# Mutating a nanobody against a Rathayibacter HTH psq-type domain

The binder covers a largely helical surface of an HTH psq-type domain-containing protein from an unclassified Rathayibacter, where hydrophobic side chains lie among polar and charged ones. All structures and binding changes described here are computational predictions, with no measurement to confirm them.

Target sequence, possibly one domain of the protein: MRLSDEQKTKLAAEYAAGGNIRQLAMSWGVSREAVRSALKQQHVPVRQVVLTENQLEDAASMKTRGWSLNQLGALYGVDPKTMKARLLARAQGSE

Starting nanobody (VHH): DVQLVESGGGLVQPGGSLRLSCAASESILRKSPRAWYRQGPGEQRELVAVINHVGISVYADSVKGRFTISRDNAKNMVYLLMSNLRPEDTAVYYCNRLSKYPWGQGTQVTVSS

Folding the sequences together gives this model.
Amino acid sequence: MRLSDEQKTKLAAEYAAGGNIRQLAMSWGVSREAVRSALKQQHVPVRQVVLTENQLEDAASMKTRGWSLNQLGALYGVDPKTMKARLLARAQGSE
Amino acid sequence: DVQLVESGGGLVQPGGSLRLSCAASESILRKSPRAWYRQGPGEQRELVAVINHVGISVYADSVKGRFTISRDNAKNMVYLLMSNLRPEDTAVYYCNRLSKYPWGQGTQVTVSS
Repeated sequence: MRLSDEQKTKLAAEYAAGGNIRQLAMSWGVSREAVRSALKQQHVPVRQVVLTENQLEDAASMKTRGWSLNQLGALYGVDPKTMKARLLARAQGSE
Repeated sequence: DVQLVESGGGLVQPGGSLRLSCAASESILRKSPRAWYRQGPGEQRELVAVINHVGISVYADSVKGRFTISRDNAKNMVYLLMSNLRPEDTAVYYCNRLSKYPWGQGTQVTVSS
């Protein structure tokens, strides 16, 4: 589905208010690429998602209990690959 | 520390529905993920649903499609709507954040024919 210019403005405002690309794609029913394109059109730079130590601890506990990287990625607004890398880095640092 | 009080449990027939409520004593949880856990007889406590501060939810496979977690930040409430209940859903249900808070009393859900 193609977003109107007005929809792109509202989406960019939600991003600026703390929404992330994965969560916005899900809530708006569009692809992550459509979200990225809208942000680019609105001249909004894509920021790096940073997980706090508490968030990483919670995510690690969920992963140990069998929750998927896809579920964790949705919850924290990062790619499953990024989630995996963050959890691996935390496990190495906690040793 | 936040006090969390669960309510809404009861005895229900298979296929039935219940809505659980979780009241928090303080609004400090507004930006934290909120969660429902359950513990059946002789079992370990199991995380069944999580909702983040913007309303994105994830579910354990055993309840996906039947349970819905929601939150009302203005009232500092979290809910769990349980539909199409099965005997294996029988448990004490607890709300919490994903952190190390003490557990509340929980609310008993019993699904029996």

Numbering runs sequentially along each chain rather than following an antibody scheme. Every mutation is in the binder, and each mutant is built on and compared with the current lead, the best design so far.

At the outset, the binder's CDR2 lies against target Q23, W67, Q71, A74 and L75. Framework L47 meets target M62 and W67, framework A60 also touches W67, and L98 in CDR3 rests on target D58 and M62.

## Mutant 1

Combining V50Q, V54T, I56F and L98I brings a large predicted loss in binding. In the lead, V50 contacts target L75, while V54 and I56 meet target Q23. The mutant has no reliable pose, so its contacts are unknown. Replacing both valines with polar residues may weaken the hydrophobic face of CDR2.

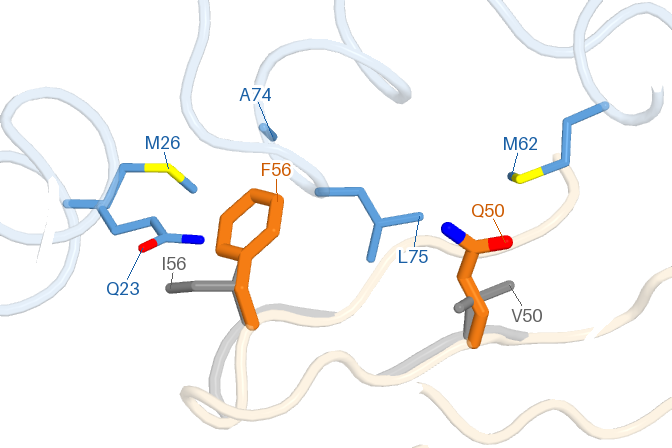
I56F and V50Q overlaid on the earlier pose near target Q23, M62, A74 and L75, with old side chains gray, new ones orange and target residues blue. Here and below, any dashes link polar atoms that lie close in one sampled model; the discussion ignores those that don't recur across predictions.

## Mutant 2

By the model's reckoning, V54T with L98Y binds more weakly than the current lead. Threonine adds a hydroxyl where valine touches target Q23, and tyrosine puts a ring where leucine fits against target D58 and M62. Either could be unwelcome, but the complex is too uncertain to tell.

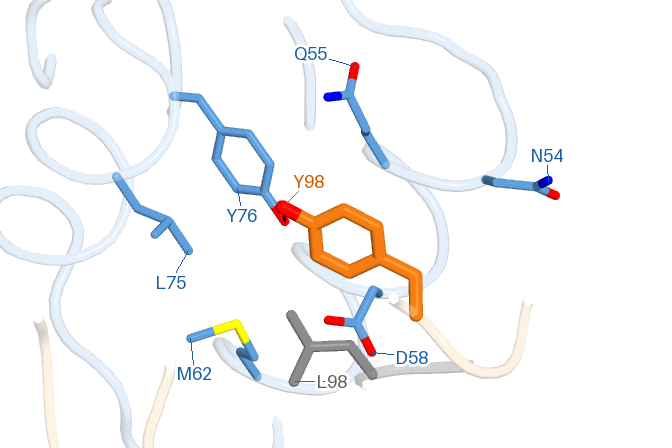
L98Y near target D58, M62, L75 and Y76.

## Mutant 3

Together, N52F, I56W, V58G and L98H compromise predicted affinity. N52 hydrogen-bonds to the backbone of target L75, which a phenylalanine side chain cannot do. Glycine removes the side chain that V58 lays on target W67 and Q71. Both are plausible costs, though no dependable pose emerges.

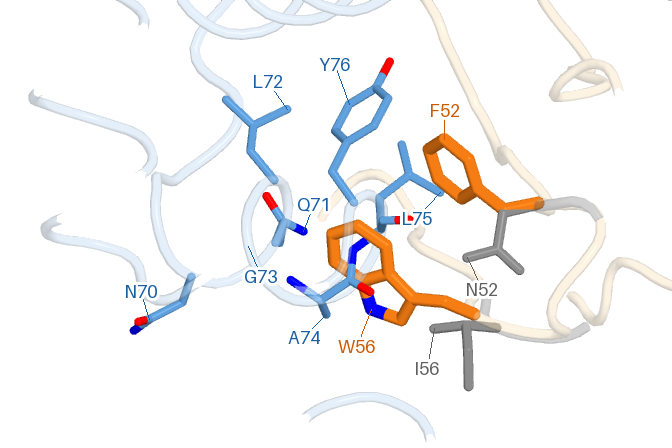
I56W and N52F overlaid on the earlier pose near target Q71, A74 and L75.

## Mutant 4

With V58I and L98V, predicted affinity decreases. Both mutations are conservative, adding a carbon beside target W67 and Q71 and removing one beside target D58 and M62. The binder is no longer placed with confidence, suggesting that at least one site is sensitive to shape as well as hydrophobicity.

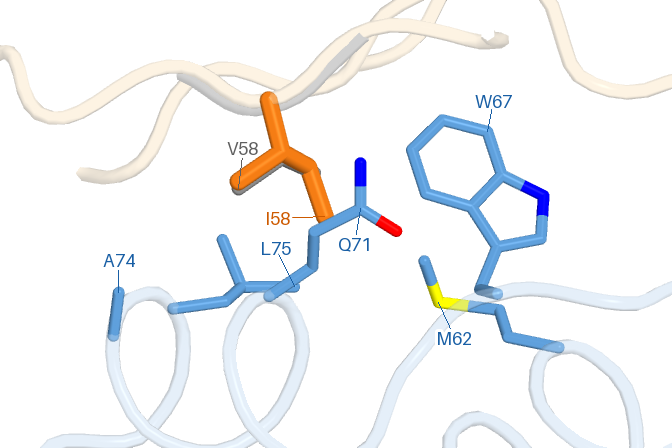
V58I near target W67, Q71 and L75.

## Mutant 5

The binder carrying I56P, V58K, L98Y and K100H is predicted to fall far short of the current lead. Proline constrains the CDR2 backbone where I56 touches target Q23 and A74, and lysine brings charge to the valine's site on target W67. K100 has no stable contact to lose. Without a credible pose, the cause stays open.

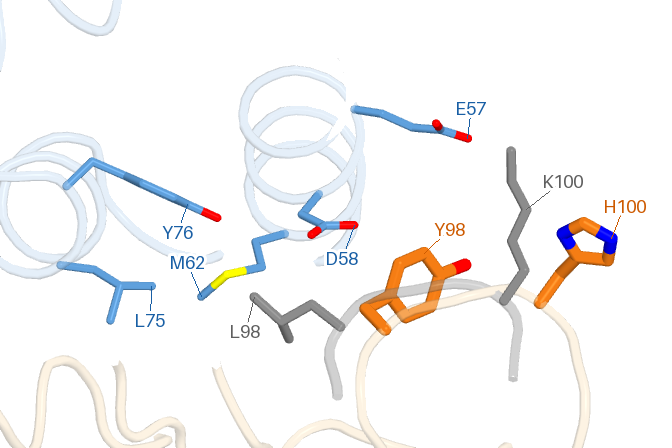
L98Y and K100H overlaid on the earlier pose near target E57, D58 and M62.

## Mutant 6

For V54L, I56Y, V58W and Y59L, the computed result is a loss in binding. Larger side chains replace those facing target Q23, A74 and W67, so crowding is possible, although the pose is unresolved. Y59 hydrogen-bonds to target Q71 through its own backbone, which leucine could in principle still do.

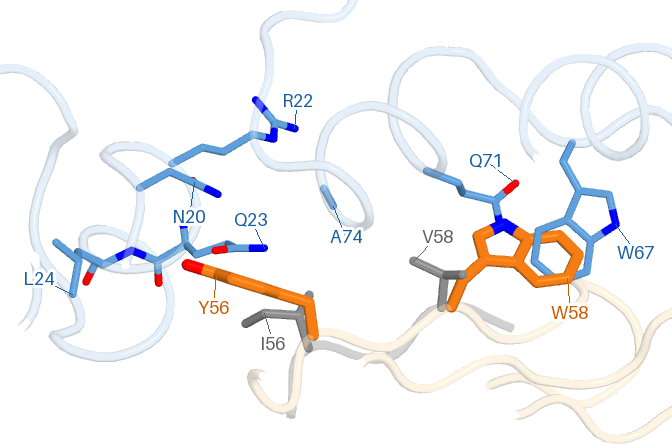
V58W and I56Y overlaid on the earlier pose near target Q23, W67, Q71 and A74.

## Mutant 7

The model rates H53T with S99R a much stronger binder than the current lead. In CDR3, S99 only grazes target D58, whereas arginine forms salt bridges with target E57 and D58 and lies against N54. Its long, positive side chain suits this acidic stretch of helix. Position 53 in CDR2 makes no lasting contact either way, so arginine is the likelier cause, though it is not tested alone. Both mutations are carried forward.

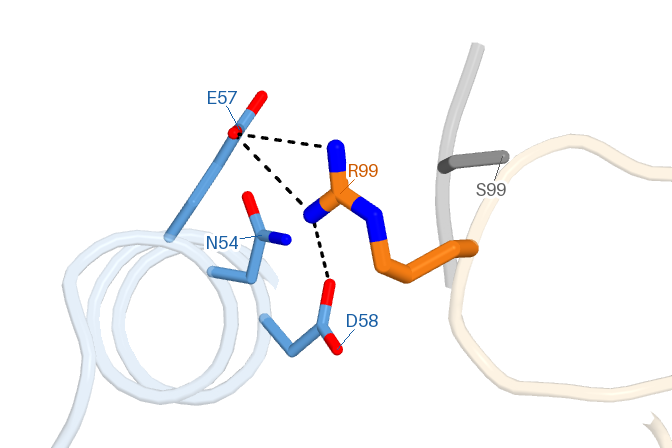
S99R with target N54, E57 and D58.

## Mutant 8

V58R and L98S together sharply reduce predicted affinity. In the current lead, V58 nestles against target W67, Q71 and L75, a largely nonpolar site that probably suits arginine poorly. Serine offers little to replace leucine's contact with target M62. The mutant finds no convincing pose.

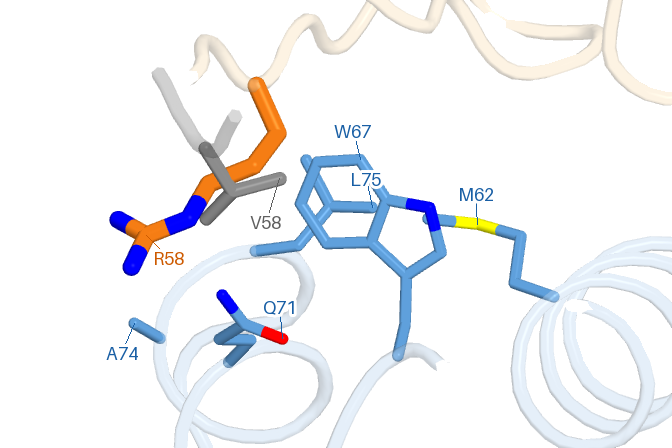
V58R near target W67, Q71 and L75.

## Mutant 9

With V58N and R99N, computed affinity drops steeply. One asparagine puts a polar amide at the site beside target W67 and L75. The other is neutral and cannot keep the salt bridges to target E57 and D58. The pose is uncertain, and either mutation could account for the drop.

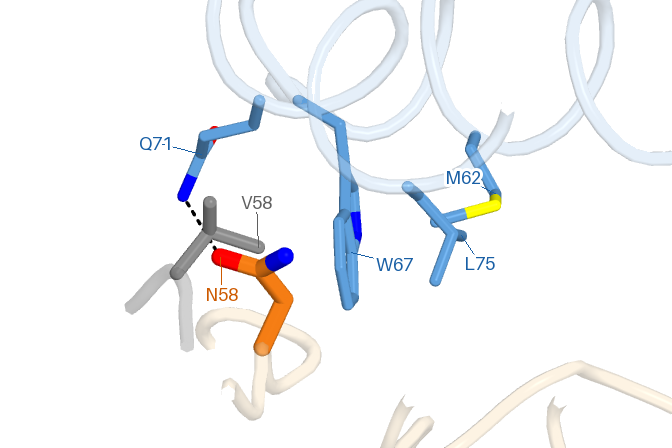
V58N near target W67, Q71 and L75.

## Mutant 10

The nanobody with V54Y, I56S, L98S and R99H is expected to bind far less well than the current lead, in which V54 meets target Q23 and L24, and I56 spans target Q23, M26, S27 and A74. The serines remove nonpolar bulk, and histidine lacks arginine's reach and steady charge. These explanations rest on chemistry alone, since no firm pose results.

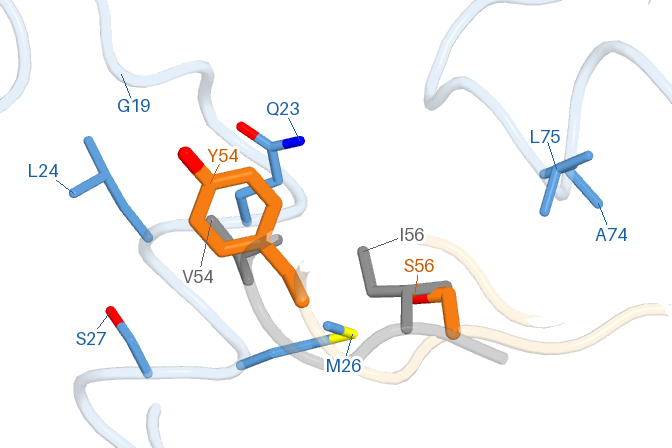
I56S and V54Y near target Q23, L24, M26 and S27.

## Mutant 11

N52D, I56D, V58F and L98I produce a large loss in modelled binding and leave the complex ill-defined. N52 probably donates its hydrogen bond to the backbone carbonyl of target L75, and a charged aspartate has no side-chain donor. The other aspartate places charge where isoleucine covers target M26 and A74. No single mutation can be blamed.

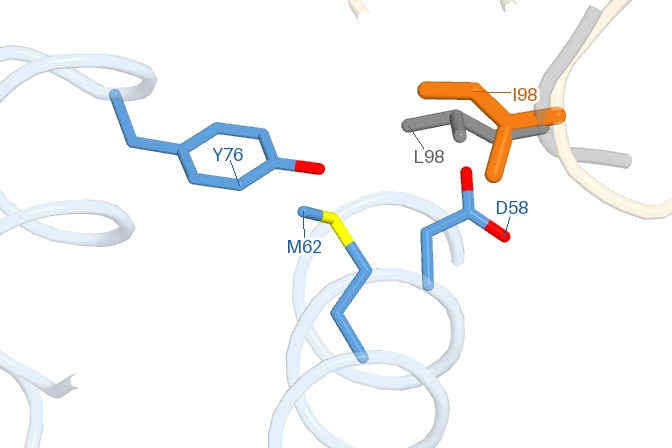
L98I overlaid on the earlier pose near target D58, M62 and Y76.

## Mutant 12

According to the model, L98T with R99K is a weaker binder than the current lead. Threonine gains a hydrogen bond to target D58 but loses the contact with M62. Lysine keeps the salt bridge to target E57 while giving up N54 and D58. Positive charge alone may be insufficient at 99, or the new hydrogen bond may be a poor trade for hydrophobic contact at 98.

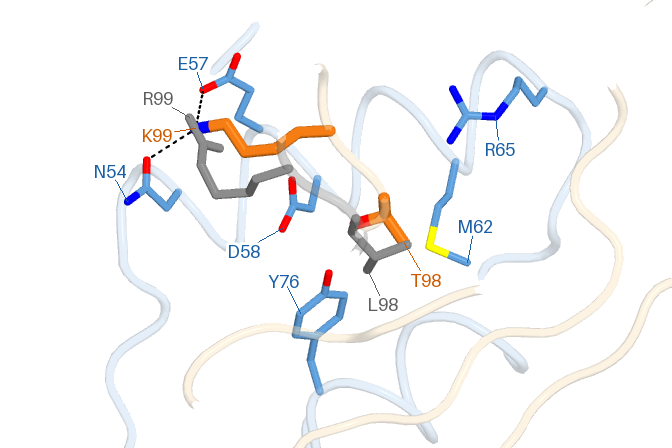
R99K and L98T near target N54, E57, D58 and M62.

## Mutant 13

The mutations I56V, Y59H, L98F and R99S severely compromise predicted affinity, and no trustworthy pose remains. Returning to serine at 99 rules out the salt bridges with target E57 and D58, a likely cost. Valine also has less reach toward target M26 and S27, and phenylalanine may fit poorly beside target M62.

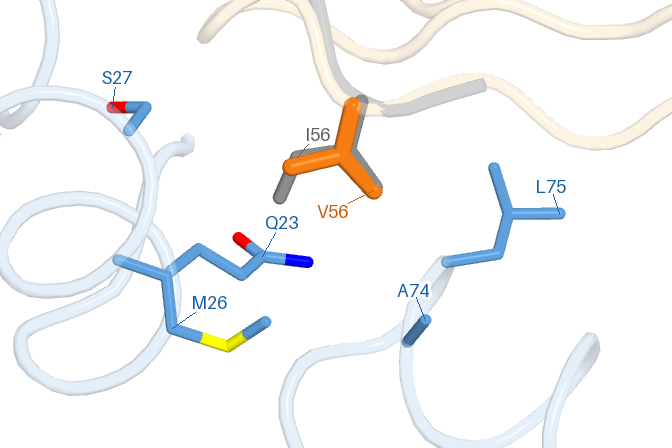
I56V near target Q23, M26, S27 and A74.

## Mutant 14

With V50L, N52R, I56V and L98P, predicted affinity falls greatly. Leucine enlarges a side chain already touching target M62 and L75, arginine may be too long to reproduce N52's hydrogen bond, and proline could distort CDR3. R99 is still present, yet the binder has no well-defined pose.

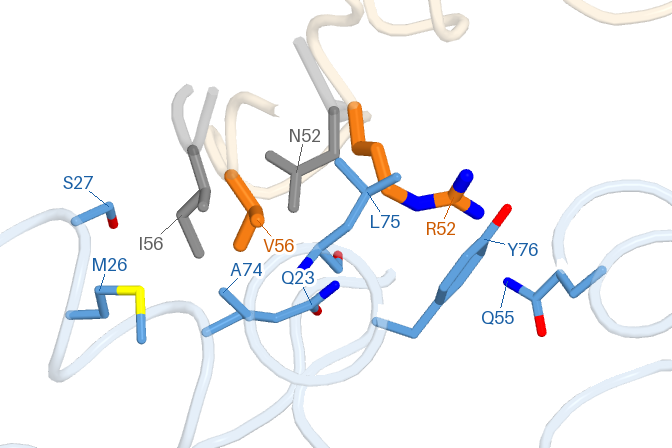
I56V and N52R overlaid on the earlier pose near target Q23, M26, A74 and L75.

## Mutant 15

The binder bearing P33F and S57A is predicted to outperform the current lead. P33 in CDR1 makes no persistent contact, but phenylalanine reaches target L75 and Y76, hydrophobic partners well suited to a ring. The backbone of V54 also gains a hydrogen bond to target S27. Position 57 in CDR2 stays out of steady contact, so the ring is the more probable contributor. Both mutations join the lead.

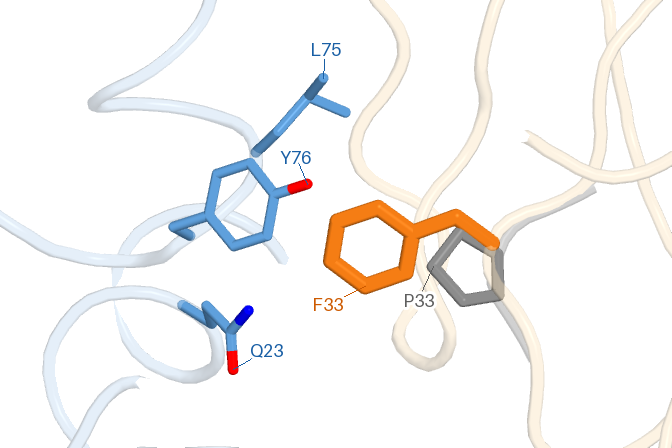
P33F with target Q23, L75 and Y76.

## Mutant 16

For F33Y, I51S, I56F and Y59H, the prediction is a large loss in binding. Tyrosine stays on target L75 and Y76, and H59 keeps the backbone hydrogen bond to target Q71. However, F56 loses target S27, and V54 loses both its contact with target L24 and its hydrogen bond to S27. S51 only brushes target L75. The bulkier 56, or removal of an isoleucine that may support the fold, could be unsettling CDR2.

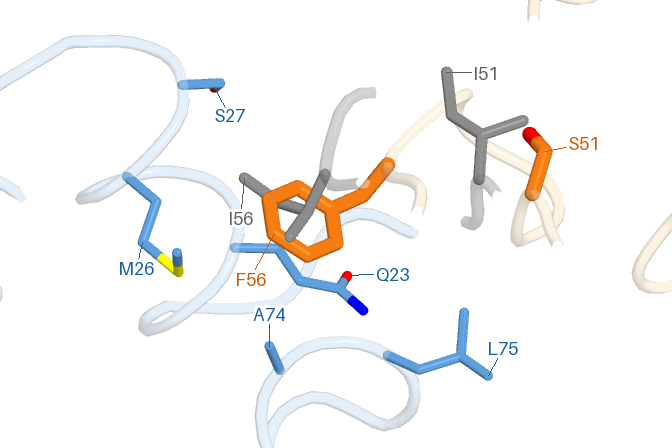
I56F and I51S near target M26, S27, A74 and L75.

## Mutant 17

As modelled, L29F with L98I binds about as well as the current lead. Position 29 in CDR1 makes no regular contact before or after. Isoleucine meets target D58 and M62 just as leucine does, while R99 shifts some contact from target N54 to E57. Isoleucine thus appears tolerated, which points to other mutations behind the losses in mutants 1 and 11. Neither mutation is retained.

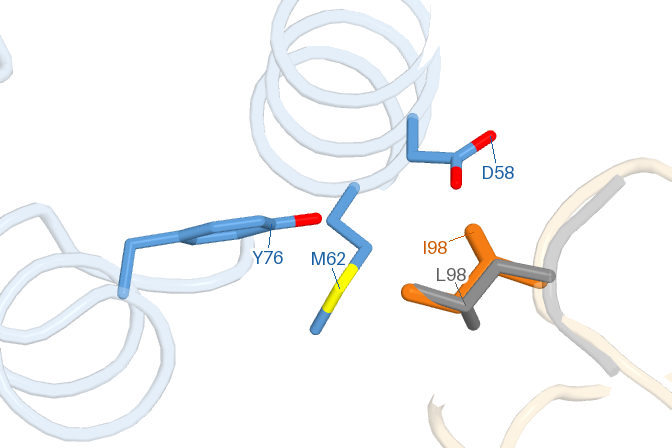
L98I with target D58, M62 and Y76.

## Mutant 18

F33A and V50P together cut predicted affinity heavily. Alanine no longer reaches target L75 or Y76, and V54's hydrogen bond to target S27 disappears. Proline keeps valine's contacts with target M62 and L75 and adds W67, but may strain the backbone. The result fits a useful role for the ring at 33 without isolating it.

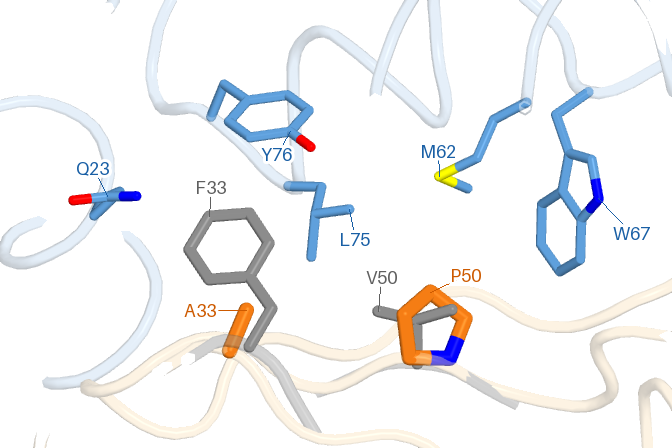
V50P and F33A near target M62, W67, L75 and Y76.

## Mutant 19

With F33Y, R34M, L98I and K100G, predicted affinity increases. Y33 keeps the contacts with target L75 and Y76 and adds a hydrogen bond to target Q23. I98 stays on target D58 and M62, and neither 34 nor 100 makes steady contact before or after.

Elsewhere, L47 gains contact with target R65, N52 with target L75 and R99 with target E57. I56 leaves target A74, R99 stops packing against target N54, and V54's hydrogen bond to target S27 is lost. The tyrosine hydroxyl may help, but F33Y also appears in mutant 16, without that bond, so the credit belongs to the combination. All four mutations are kept.

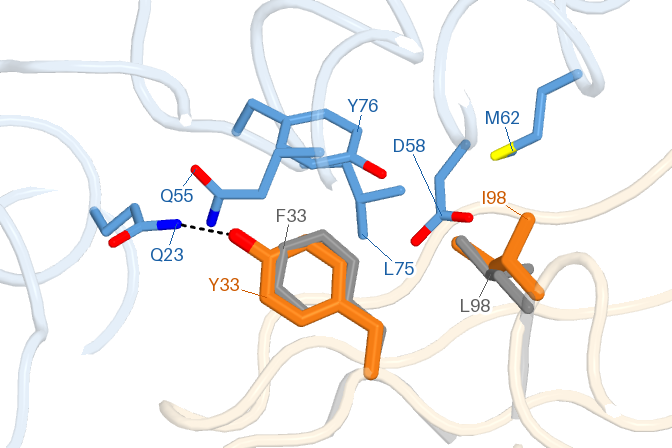
F33Y and L98I with target Q23, D58, M62, L75 and Y76.

## The resulting design

Mutant 19 is the best design overall, with a confidently modelled interface and far stronger predicted binding than the starting nanobody. Relative to the start, it carries P33Y, R34M, H53T, S57A, L98I, S99R and K100G.

Final sequence: DVQLVESGGGLVQPGGSLRLSCAASESILRKSYMAWYRQGPGEQRELVAVINTVGIAVYADSVKGRFTISRDNAKNMVYLLMSNLRPEDTAVYYCNRIRGYPWGQGTQVTVSS

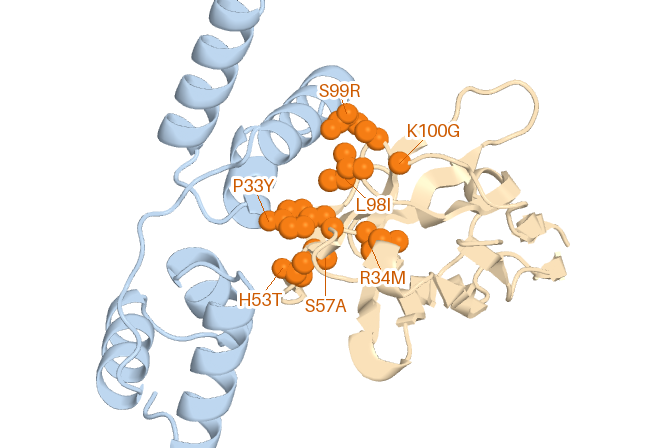
The whole final complex, with the target pale blue, the binder pale orange and side chains that differ from the start as orange spheres.

## What this target wants from a binder

The predictions favor arginine at binder position 99, facing the target's acidic E57 and D58. In the final complex it forms a salt bridge with D58, hydrogen-bonds to N54 and lies along E57 and S61. They also favor an aromatic ring at 33 against target L75 and Y76, where tyrosine can additionally reach Q23, and leucine or isoleucine at 98 against target D58 and M62.

In CDR2, the favored pattern is the original one: valine at 50 and 58 on the target patch formed by M62, W67 and L75, and valine at 54 with isoleucine at 56 along the target's Q23 to S27 helix. N52 hydrogen-bonds to the backbone of target L75, and the backbone of Y59 to target Q71. Framework L47 and A60 complete the cover over target W67.

The predictions argue against replacing R99, even with lysine, removing the ring at 33, or putting polar, aromatic or proline residues at 98. They also discourage changing the size or polarity of the CDR2 contact residues. Every such mutant is predicted to bind less well, but each carries several mutations and many lack a reliable pose, so these cautions apply more firmly to the combinations than to any single substitution.